Engineer: The target is an N-acetyltransferase from Paenibacillus: MNECQLTAQDTTNFDADDEWGKRKDCFTIERNTNEETMVSIPEELSKMQHRIRQAGLLDSNEVGRLFNEYRMFYNQNADIEAARQYIRERMEGHESVILVAEKPISNGFICTGLVQLYPSFSSVSMGPVWVLNDLYVHPDYRQQGIARKLLQAAKQLASERGVLRISLSTELSNKQAQALYESEGYAQDTKFMYYELNV

The starting antibody Fv, numbered sequentially along each chain, is: VH: EVQLQQSGPELVKPGASVKISCKTSGYTFTDYNMYWVKQSLGKSLEWIGGNYPEYDVTTYKQFFKGKATLTVDKSSSTAYMELRSLTSEDSAVYYCARDYQGRPYAMDFWGQGTSVTVSS VL: DIVMTQSQKFMSTSVGDRVSVTCKSSQNILTNVAWYQQKPGQSPKALIYSAEIRDSGVPDHFTGSGSGTDFTLTISNVQSADLAEYFCQQDFVEPSTFGGGTKLEIK

Structure prediction before any mutation:
């Protein structure tokens, strides 16, 4: 069941020239993940797979760091403190659902990817829906299936919470993103046009 | 070498407050999350909340918002939990616990526990 | 909140036995499970994290397994020092939650 959803861009709330195609997704299409490509990592750590979980407030500074990097792909100036504050505020307000991918390293764990979904509603269906707004995998960890794992975890969590659907947008030119979403069961919406008004 | 030393037992009246300390040593305090866990007699472990001392970020299980206040003192490598408006339902052993390798995967080091008894 | 269920509160065993402690989550949590041992009068001790990875210094006769909703801690060749209460914990979503515990007793 489709419904009309609006997606805001950070810099476009007051700019009538902005279009959906200006935003770039930061993810990698999975081809072949091979543990042999990780041979240069200590042997015990090379056998450990990425872990996916929901991020909480204690993760806000590390998620904010990765979110800052994600925003730079959308031609924003780096501002790690603003990114951290934004993430914290969404978490404190229960206004986003964030999943993180984590990998063990010799001295702890590092966050290698994130997906952020914004809860919304379908009036026709009278139920919750999620807007997948941000999907990012750190460049050093691409081609390892992390984006697909994040998408799969988001779908699973949405289903467990009674969310009716997940919607998203991606640039027309981003064929890799389109292929990934389609392979994970997303279908292009052909029923609705989306409009923006800067205020 | 990692040690979490909690303050001693508390016997208090209903309505009072207590502040439990958890002094740490043997590791870099600001690099790890600190969690607090309640264990009531005849009940399981219950997660209360946690703090990331580097940035003094806190989170609480909803039930414990307004009941517990988690703070840290970086200079003394000490975490604190204050419990207020105590009732008999708050009688329990309270633990501080550090997360595994700086992430909330498993609490790898625990304090010895602080018994709180609320009696009328 | 995610409910973690340990259906057996007590299990009787003998030294040398193989014992399996089970834990079921109310939803899919991938591999986000930890296991703890608590001996009488002591604080919990971490055994397993990420469903199957032993914590440093944990004997290899403790084995974790499972994914999704069904998780198992297996104790092979039980020793007298293994008589304790065992808890599972999910850390997939906040708030983190624990199972009700399983007390391992000697016959």
């Amino acid at each position: 069941m489709n419904e009309c959803q609006l997606t805001a861009q950070d810099t476009t709330n007051f700019d009538a020239d902005d279009e959906w195609g200006k935003r770039k997704d930061c993810f990698t299409i999975e081809r072949n993940t091979n543990e042999e490509t990780m041979v240069s990592i200590p042997e015990e750590l090379s056998k450990m797979q990425h872990r996916i979980r929901q991020a909480g407030l204690l993760d806000s500074n590390e998620v904010g760091r990765l979110f800052n990097e994600y925003r730079m792909f959308y031609n924003q100036n780096a501002d790690i403190e603003a990114a951290r504050q934004y993430i914290r505020e969404r978490m404190e307000g229960h206004e986003s659902v964030i999943l993180v991918a984590e990998k063990p390293i010799s001295n702890g764990f590092i966050c290698t990817g994130l997906v952020q979904l914004y809860p919304s509603f379908s009036s026709v269906s009278m139920g919750p829906v999620w807007v997948l707004n941000d999907l990012y995998v750190h460049p050093d960890y691409r081609q390892q299936g992390i984006a697909r794992k994040l998408l799969q975890a988001a779908k699973q969590l949405a289903s467990e919470r009674g969310v009716l659907r997940i919607s998203l947008s991606t640039e027309l030119s981003n064929k890799q993103a389109q292929a990934l979403y389609e392979s994970e069961g997303y279908a292009q919406d052909t029923k609705f046009m989306y409009y923006e008004l800067n205020v | 070498e990692v040690q979490l030393q909690q303050s001693g037992p508390e016997l208090v009246k209903p309505g009072a407050s207590v502040k439990i300390s958890c002094k740490t040593s043997g590791y870099t305090f600001t690099d790890y999350n600190m969690y607090w866990v309640k264990q009531s007699l005849g009940k399981s472990l219950e997660w209360i909340g946690g703090n990331y001392p580097e940035y003094d970020v806190t989170t609480y299980k909803q039930f414990f918002k307004g009941k517990a206040t988690l703070t840290v003192d970086k200079s003394s490598s000490t975490a604190y939990m204050e419990l207020r408006s105590l009732t008999s339902e708050d009688s329990a052993v309270y633990y501080c616990a550090r997360d595994y390798q700086g992430r909330p995967y498993a609490m790898d080091f625990w304090g010895q526990g602080t018994s709180v008894t609320v009696s009328s | 909140d995610i409910v973690m269920t340990q259906s057996q509160k007590f299990m009787s065993t003998s030294v040398g036995d193989r014992v399996s402690v089970t834990c079921k989550s109310s939803q899919n949590i991938l591999t986000n499970v930890a296991w703890y041992q608590q001996k009488p009068g002591q604080s919990p001790k971490a055994l397993i994290y990420s469903a199957e990875i032993r914590d440093s210094g944990v004997p290899d006769h403790f084995t974790g397994s499972g994914s999704g909703t069904d998780f198992t801690l297996t104790i092979s060749n039980v020793q007298s020092a293994d008589l304790a209460e065992y808890f599972c914990q999910q850390d997939f979503v906040e708030p983190s939650t624990f199972g009700g515990g399983t007390k391992l007793e000697i016959k």

Analyst: Every structure here is computed, and every binding outcome is judged from those models rather than measured.

Engineer: Give a verdict on heavy Y105H/light Y49A: tighter, looser or the same predicted binding?

Analyst: Far looser. Heavy Tyr105 only grazes target Arg51 and Glu102, while light Tyr49, in the framework, rests against target Met48. With both replaced, the model cannot place the antibody reliably. Lost aromatic packing may be responsible. The starting design remains the parent.

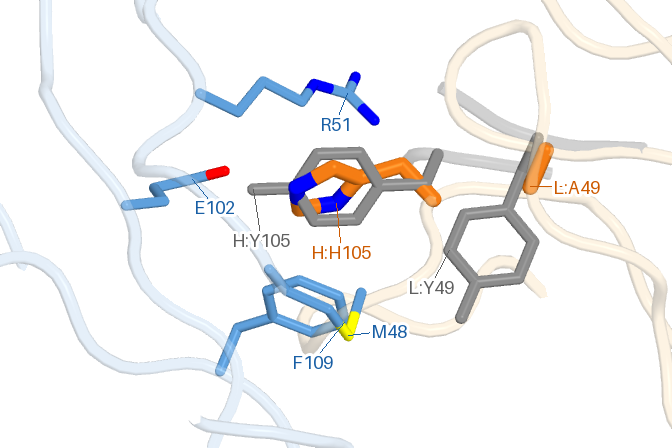
Heavy Y105H/light Y49A near target Met48, Arg51 and Glu102, with old side chains gray, new ones orange and target residues blue. The close-ups each come from a single predicted structure, whose polar contacts are dashed; the text counts only contacts that most of the models share.

Engineer: Characterise the predicted effect of heavy N51M/Y55S.

Analyst: Favourable, and this mutant becomes the parent. In CDR-H2, heavy Met51 brushes target Leu58 as the asparagine did, and heavy Ser55 gives up most of the tyrosine's contact with target Asn61. Heavy Pro104 gains packing against target Asp59 but loses a backbone hydrogen bond to target Arg51. These contacts don't explain the improvement.

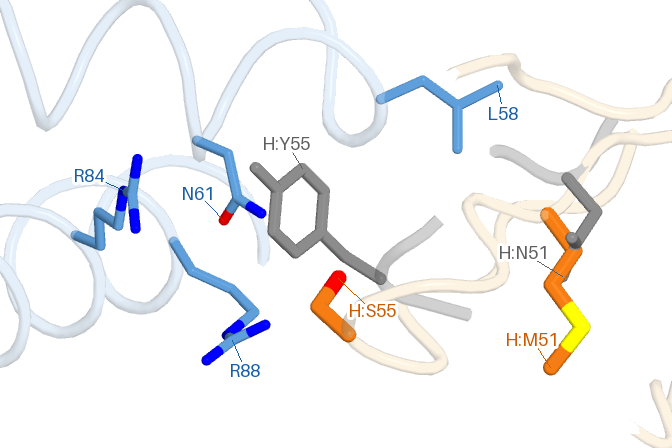
Heavy N51M/Y55S beside target Leu58 and Asn61.

Engineer: True or false: relative to the parent, heavy D31L/R103Y would favour binding.

Analyst: False; predicted binding is about the same, so the parent stays. Heavy position 31 has no stable contact either way. In CDR-H3, heavy Arg103 lies against target Phe109 and the like-charged Arg51, whereas the tyrosine meets target Arg51 and Pro104. Any relief from repulsion may be offset by packing lost at target Asp59, Gly108 and Phe109.

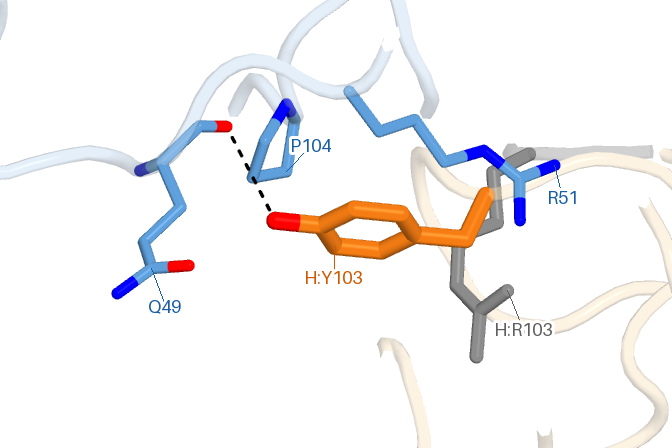
Heavy R103Y with target Gln49, Arg51 and Pro104.

Engineer: Any predicted benefit from heavy R103D/light N32W?

Analyst: None. It's a severe liability, with no dependable pose. An aspartate might seem to suit target Arg51, but the mutant also removes light Asn32, which hydrogen-bonds from CDR-L1 to the backbone of target Ile52. Tryptophan may be too bulky there, though either replacement could be at fault.

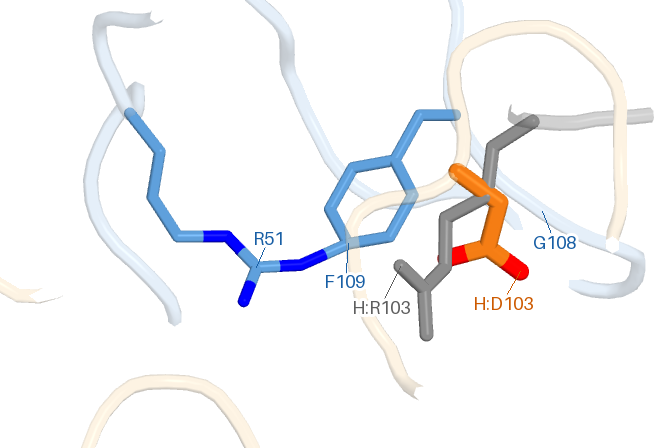
Heavy R103D near target Arg51, Gly108 and Phe109.

Engineer: Is light N32G/F92Y predicted to bind tighter, looser or the same?

Analyst: Much looser. Glycine has no side chain to make light Asn32's bond to target Ile52. In CDR-L3, light Tyr92 keeps the phenylalanine's packing on target Arg53 and backbone bond to target Gln54, but loses target Leu157. Both losses plausibly matter, and the parent stands.

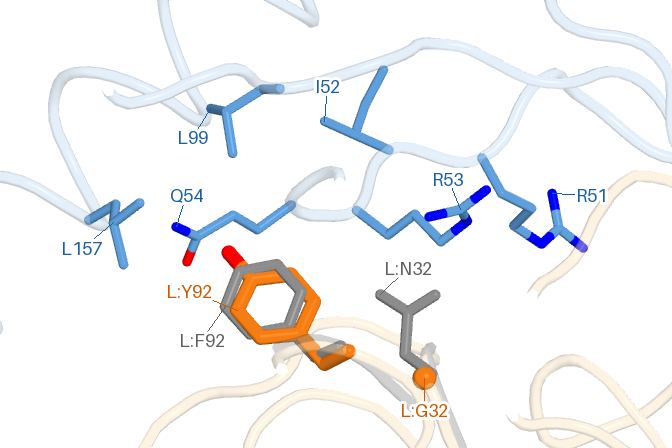
Light N32G/F92Y with target Ile52, Arg53, Gln54 and Leu157.

Engineer: How would you characterise heavy V57Q/Q101L?

Analyst: Unfavourable: predicted binding suffers. Heavy Val57 sits against target Leu57 and Arg88, and the glutamine keeps only the arginine. Heavy Gln101 touches target Asn107, while leucine finds no lasting partner. Each position gives up a contact, which probably accounts for the decline.

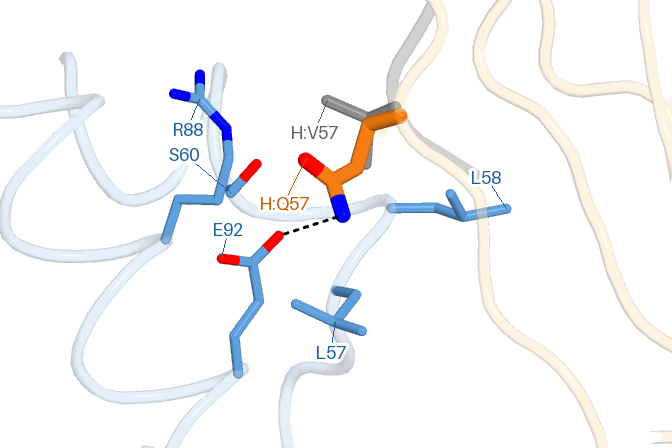
Heavy V57Q near target Leu57, Leu58 and Arg88.

Engineer: True or false: heavy R103E/light L30W would improve on the parent.

Analyst: False; predicted binding is far worse. Heavy Glu103 turns the repulsion with target Arg51 into a salt bridge and keeps target Phe109. However, light Trp30 leaves the leucine's place against target Ile52 for Ala153 and Gln156 on a target helix. That displacement may be the cost, but the replacements aren't tested separately.

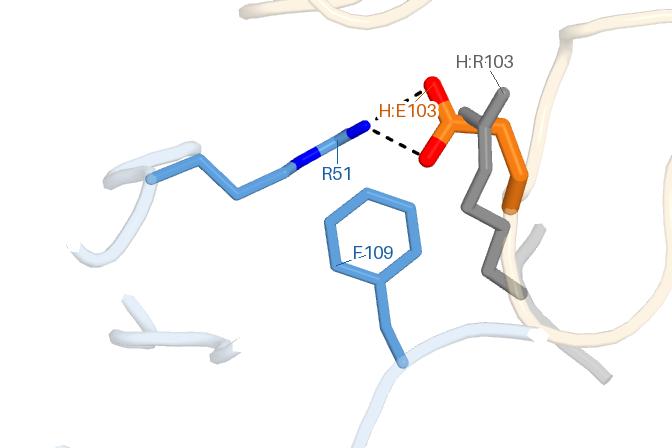
Heavy R103E with target Arg51 and Phe109.

Engineer: Does heavy S55Y/light N32D bring any predicted benefit?

Analyst: No, it does serious harm, and the model finds no convincing pose. Heavy Ser55 only skims target Asn61, and the starting design accommodated tyrosine there, so suspicion falls on light Asp32. It is about the size of asparagine but lacks the amide hydrogens to donate a bond to target Ile52's backbone.

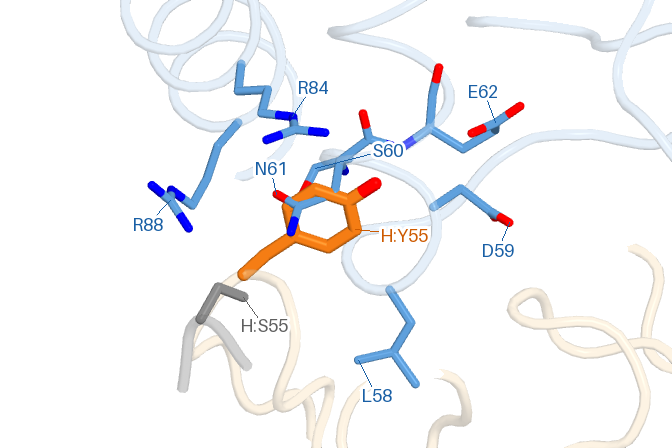
Heavy S55Y near target Ser60, Asn61 and Glu62.

Engineer: Your verdict on heavy Y100G/G102Y?

Analyst: Tighter in the prediction, making this the new parent. Heavy Tyr100 lay against target Asn107 and Gly108; the glycine instead makes a backbone hydrogen bond to target Arg31. Heavy position 102, previously without a stable contact, now sets a ring against target Leu45, Pro104 and Gly108.

The pose shifts, shedding some contacts with target Phe109 and Asp59. In CDR-H1, heavy Gly26 and Thr28 pair backbones with target Asn34 and Asn32, and heavy Tyr27 meets target Thr33. Relocating the aromatic ring seems to bring this target loop within reach.

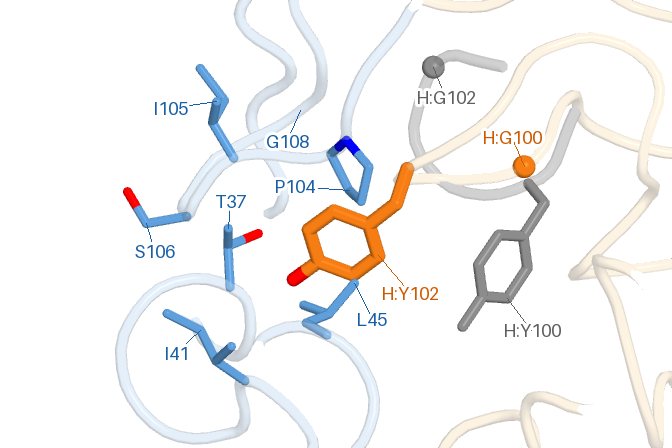
Heavy Y100G/G102Y with target Leu45, Pro104 and Gly108.

Engineer: What is the predicted effect of heavy Y52I/light N28G?

Analyst: Neutral, so the parent is kept. Heavy position 52 moves its packing from target Asn61 to Leu58, a natural partner for isoleucine. Light Gly28 trades the asparagine's packing on target Gln156 and Glu160 for a backbone bond to the latter. Heavy Asn33 gains a bond to target Leu58's backbone, but the contacts of heavy residues 26 to 28 with the target loop disappear. Gains and losses apparently cancel.

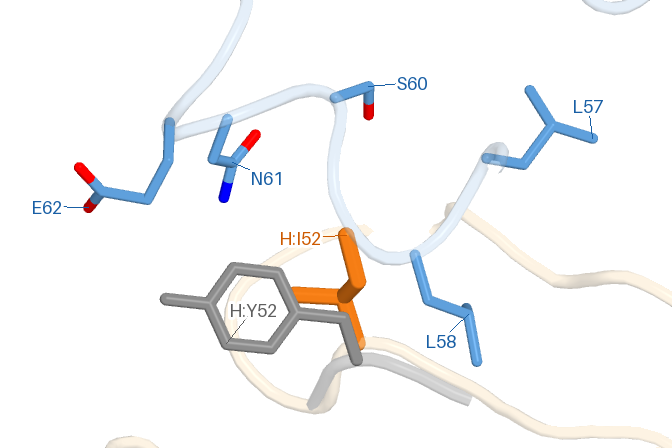
Heavy Y52I near target Leu58 and Asn61.

Engineer: True or false: heavy Y102F/light N32R would favour binding.

Analyst: False; it is predicted to disfavour binding strongly, and no reliable pose emerges. Phenylalanine retains the ring that heavy Tyr102 lays on target Leu45, Pro104 and Gly108, making it the milder change. Light Asn32 bonds to both target Arg51 and Ile52 in this parent, and arginine would put a long, positive side chain beside a like charge. That is the likelier cause.

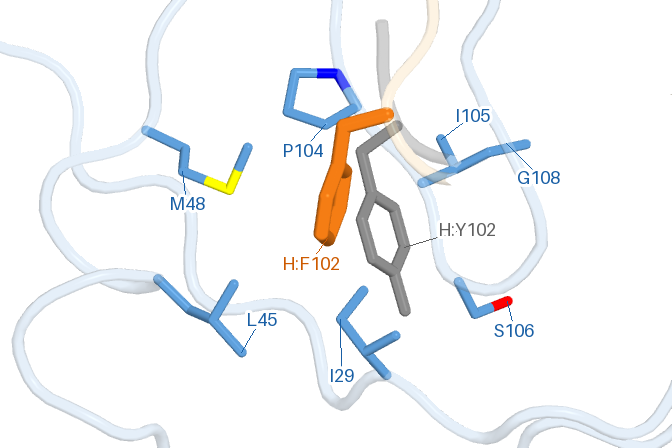
Heavy Y102F with target Leu45, Pro104 and Gly108.

Engineer: Any predicted benefit from heavy Y52D/Q101F?

Analyst: No benefit, no real harm, and no change of parent. Heavy Asp52 only brushes target Leu58 and Asn61, losing the tyrosine's packing. Heavy Phe101 settles against target Ser106, Asn107 and Gly108, where glutamine made glancing contacts. That gain may be cancelled by the loss of the backbone bonds from heavy Gly26 and Thr28.

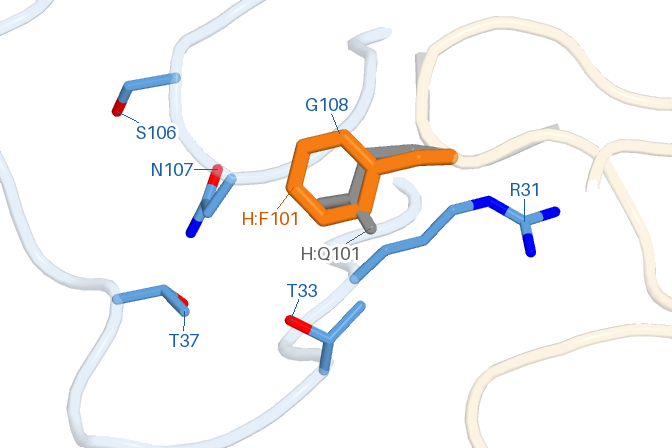
Heavy Q101F beside target Ser106, Asn107 and Gly108.

Engineer: Tighter, looser or the same for heavy D31E/G50W?

Analyst: Far looser by prediction, with no trustworthy pose. Heavy Asp31 now hydrogen-bonds to target Arg31 and Asn32, and a longer side chain could upset that geometry. Heavy Gly50 lies just within reach of target Leu58, where tryptophan may not fit. The blame can't be divided.

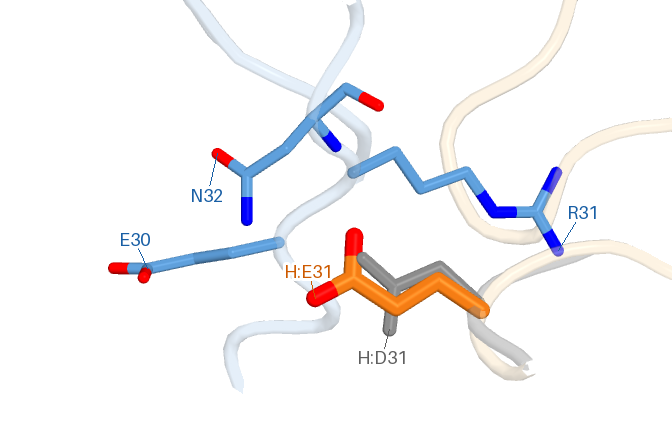
Heavy D31E near target Glu30, Arg31 and Asn32.

Engineer: Characterise heavy Y102A/P104D.

Analyst: Very unfavourable for predicted binding. Heavy Ala102 touches target Phe109 but abandons the tyrosine's patch. Heavy Asp104 keeps the proline's backbone bond to target Arg51 and adds a salt bridge to target Arg53, yet sits near the acidic target Asp59 and Glu102. The pose shifts, and heavy residues 26 to 28 release the target loop. Lost packing and repulsion probably outweigh the bridge.

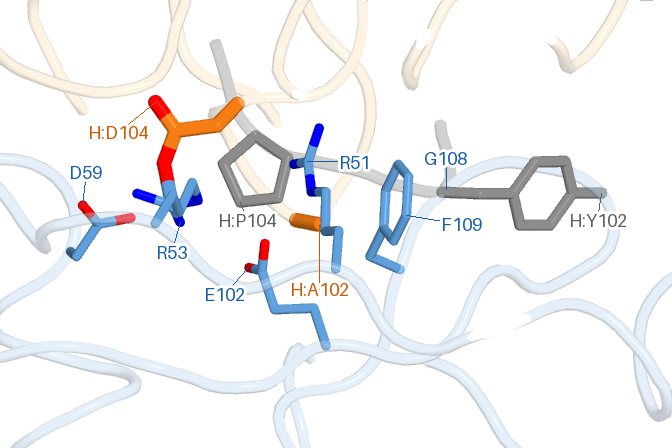
Heavy Y102A/P104D with target Arg53, Asp59, Glu102 and Phe109.

Engineer: True or false: heavy Y52N/V57D would favour binding over the parent.

Analyst: True in the models, and it becomes the parent. Heavy Asn52 exchanges the tyrosine's contact with target Asn61 for packing on target Leu58 and a hydrogen bond to its backbone. Heavy Asp57 loses the valine's contact with target Leu57, keeps target Leu58 and forms a salt bridge with target Arg88. Heavy Tyr105 loses its bond to target Asp59, but the well-matched polar contacts seem to more than compensate.

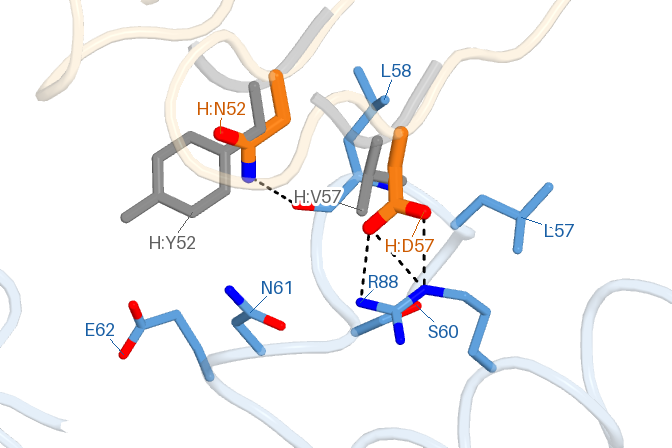
Heavy Y52N/V57D with target Leu58, Asn61 and Arg88.

Engineer: Is any benefit expected from heavy Q101F/light N32S?

Analyst: None. It's a major predicted liability. Heavy Gln101 now hydrogen-bonds to target Arg31's backbone and to target Asn107; the phenylalanine packs against target Ile29 and Arg31 and pairs backbones with target Asn107. Light Ser32 loses the asparagine's bonds to target Arg51 and Ile52. The pose shifts, and heavy Thr28 and Asp31 lose bonds to the target loop. Heavy Q101F appeared in a neutral mutant of an earlier parent, so the short serine is the stronger suspect.

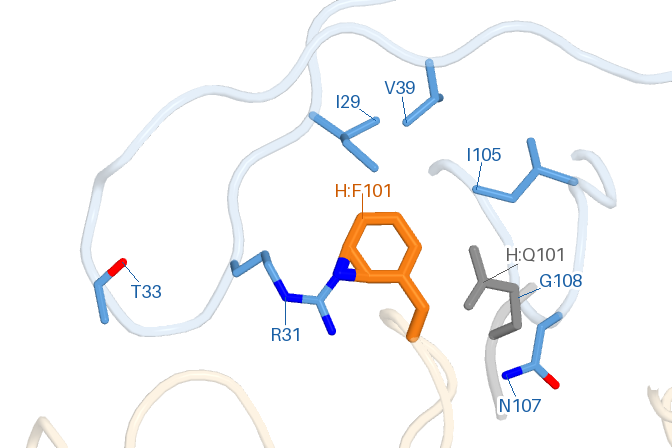
Heavy Q101F near target Ile29, Arg31 and Asn107.

Engineer: Which design comes out best overall?

Analyst: The one carrying heavy N51M/Y52N/Y55S/V57D/Y100G/G102Y, with the light chain unchanged. It has a confidently modelled interface and is predicted to bind far better than the start. Its sequence is: VH: EVQLQQSGPELVKPGASVKISCKTSGYTFTDYNMYWVKQSLGKSLEWIGGMNPESDDTTYKQFFKGKATLTVDKSSSTAYMELRSLTSEDSAVYYCARDGQYRPYAMDFWGQGTSVTVSS VL: DIVMTQSQKFMSTSVGDRVSVTCKSSQNILTNVAWYQQKPGQSPKALIYSAEIRDSGVPDHFTGSGSGTDFTLTISNVQSADLAEYFCQQDFVEPSTFGGGTKLEIK

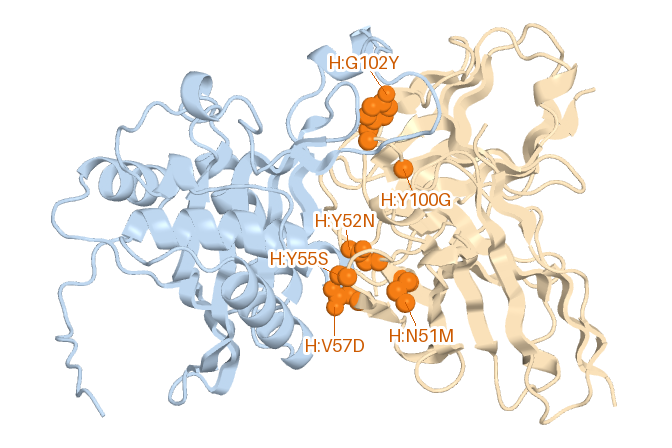
The whole final complex, with the target pale blue, the binder pale orange and side chains that differ from the start as orange spheres.

Engineer: What does this target want from a binder?

Analyst: The predictions favour a firm hold on the target strand from Arg51 to Gln54. Light Asn32 supplies an amide for hydrogen bonds, light Asp91 a charge for target Arg51, and light Leu30, light Phe92 and heavy Pro104 nonpolar packing.

In CDR-H3, they favour glycine at heavy 100 together with tyrosine at heavy 102, whose ring covers target Leu45, Pro104 and Gly108. In that arrangement, CDR-H1, including heavy Asp31, bonds to the target loop from Arg31 to Asn34. In CDR-H2, they favour asparagine at heavy 52 for target Leu58's backbone, paired with aspartate at heavy 57 for target Arg88.

Above all, they argue against replacing light Asn32: every mutant that does so fares far worse, although each carries another replacement. With the same caveat, they discourage tryptophan at light 30 or heavy 50, stripping the rings from heavy 102 or light 49, and seeking a salt bridge at the expense of packing or beside like charges.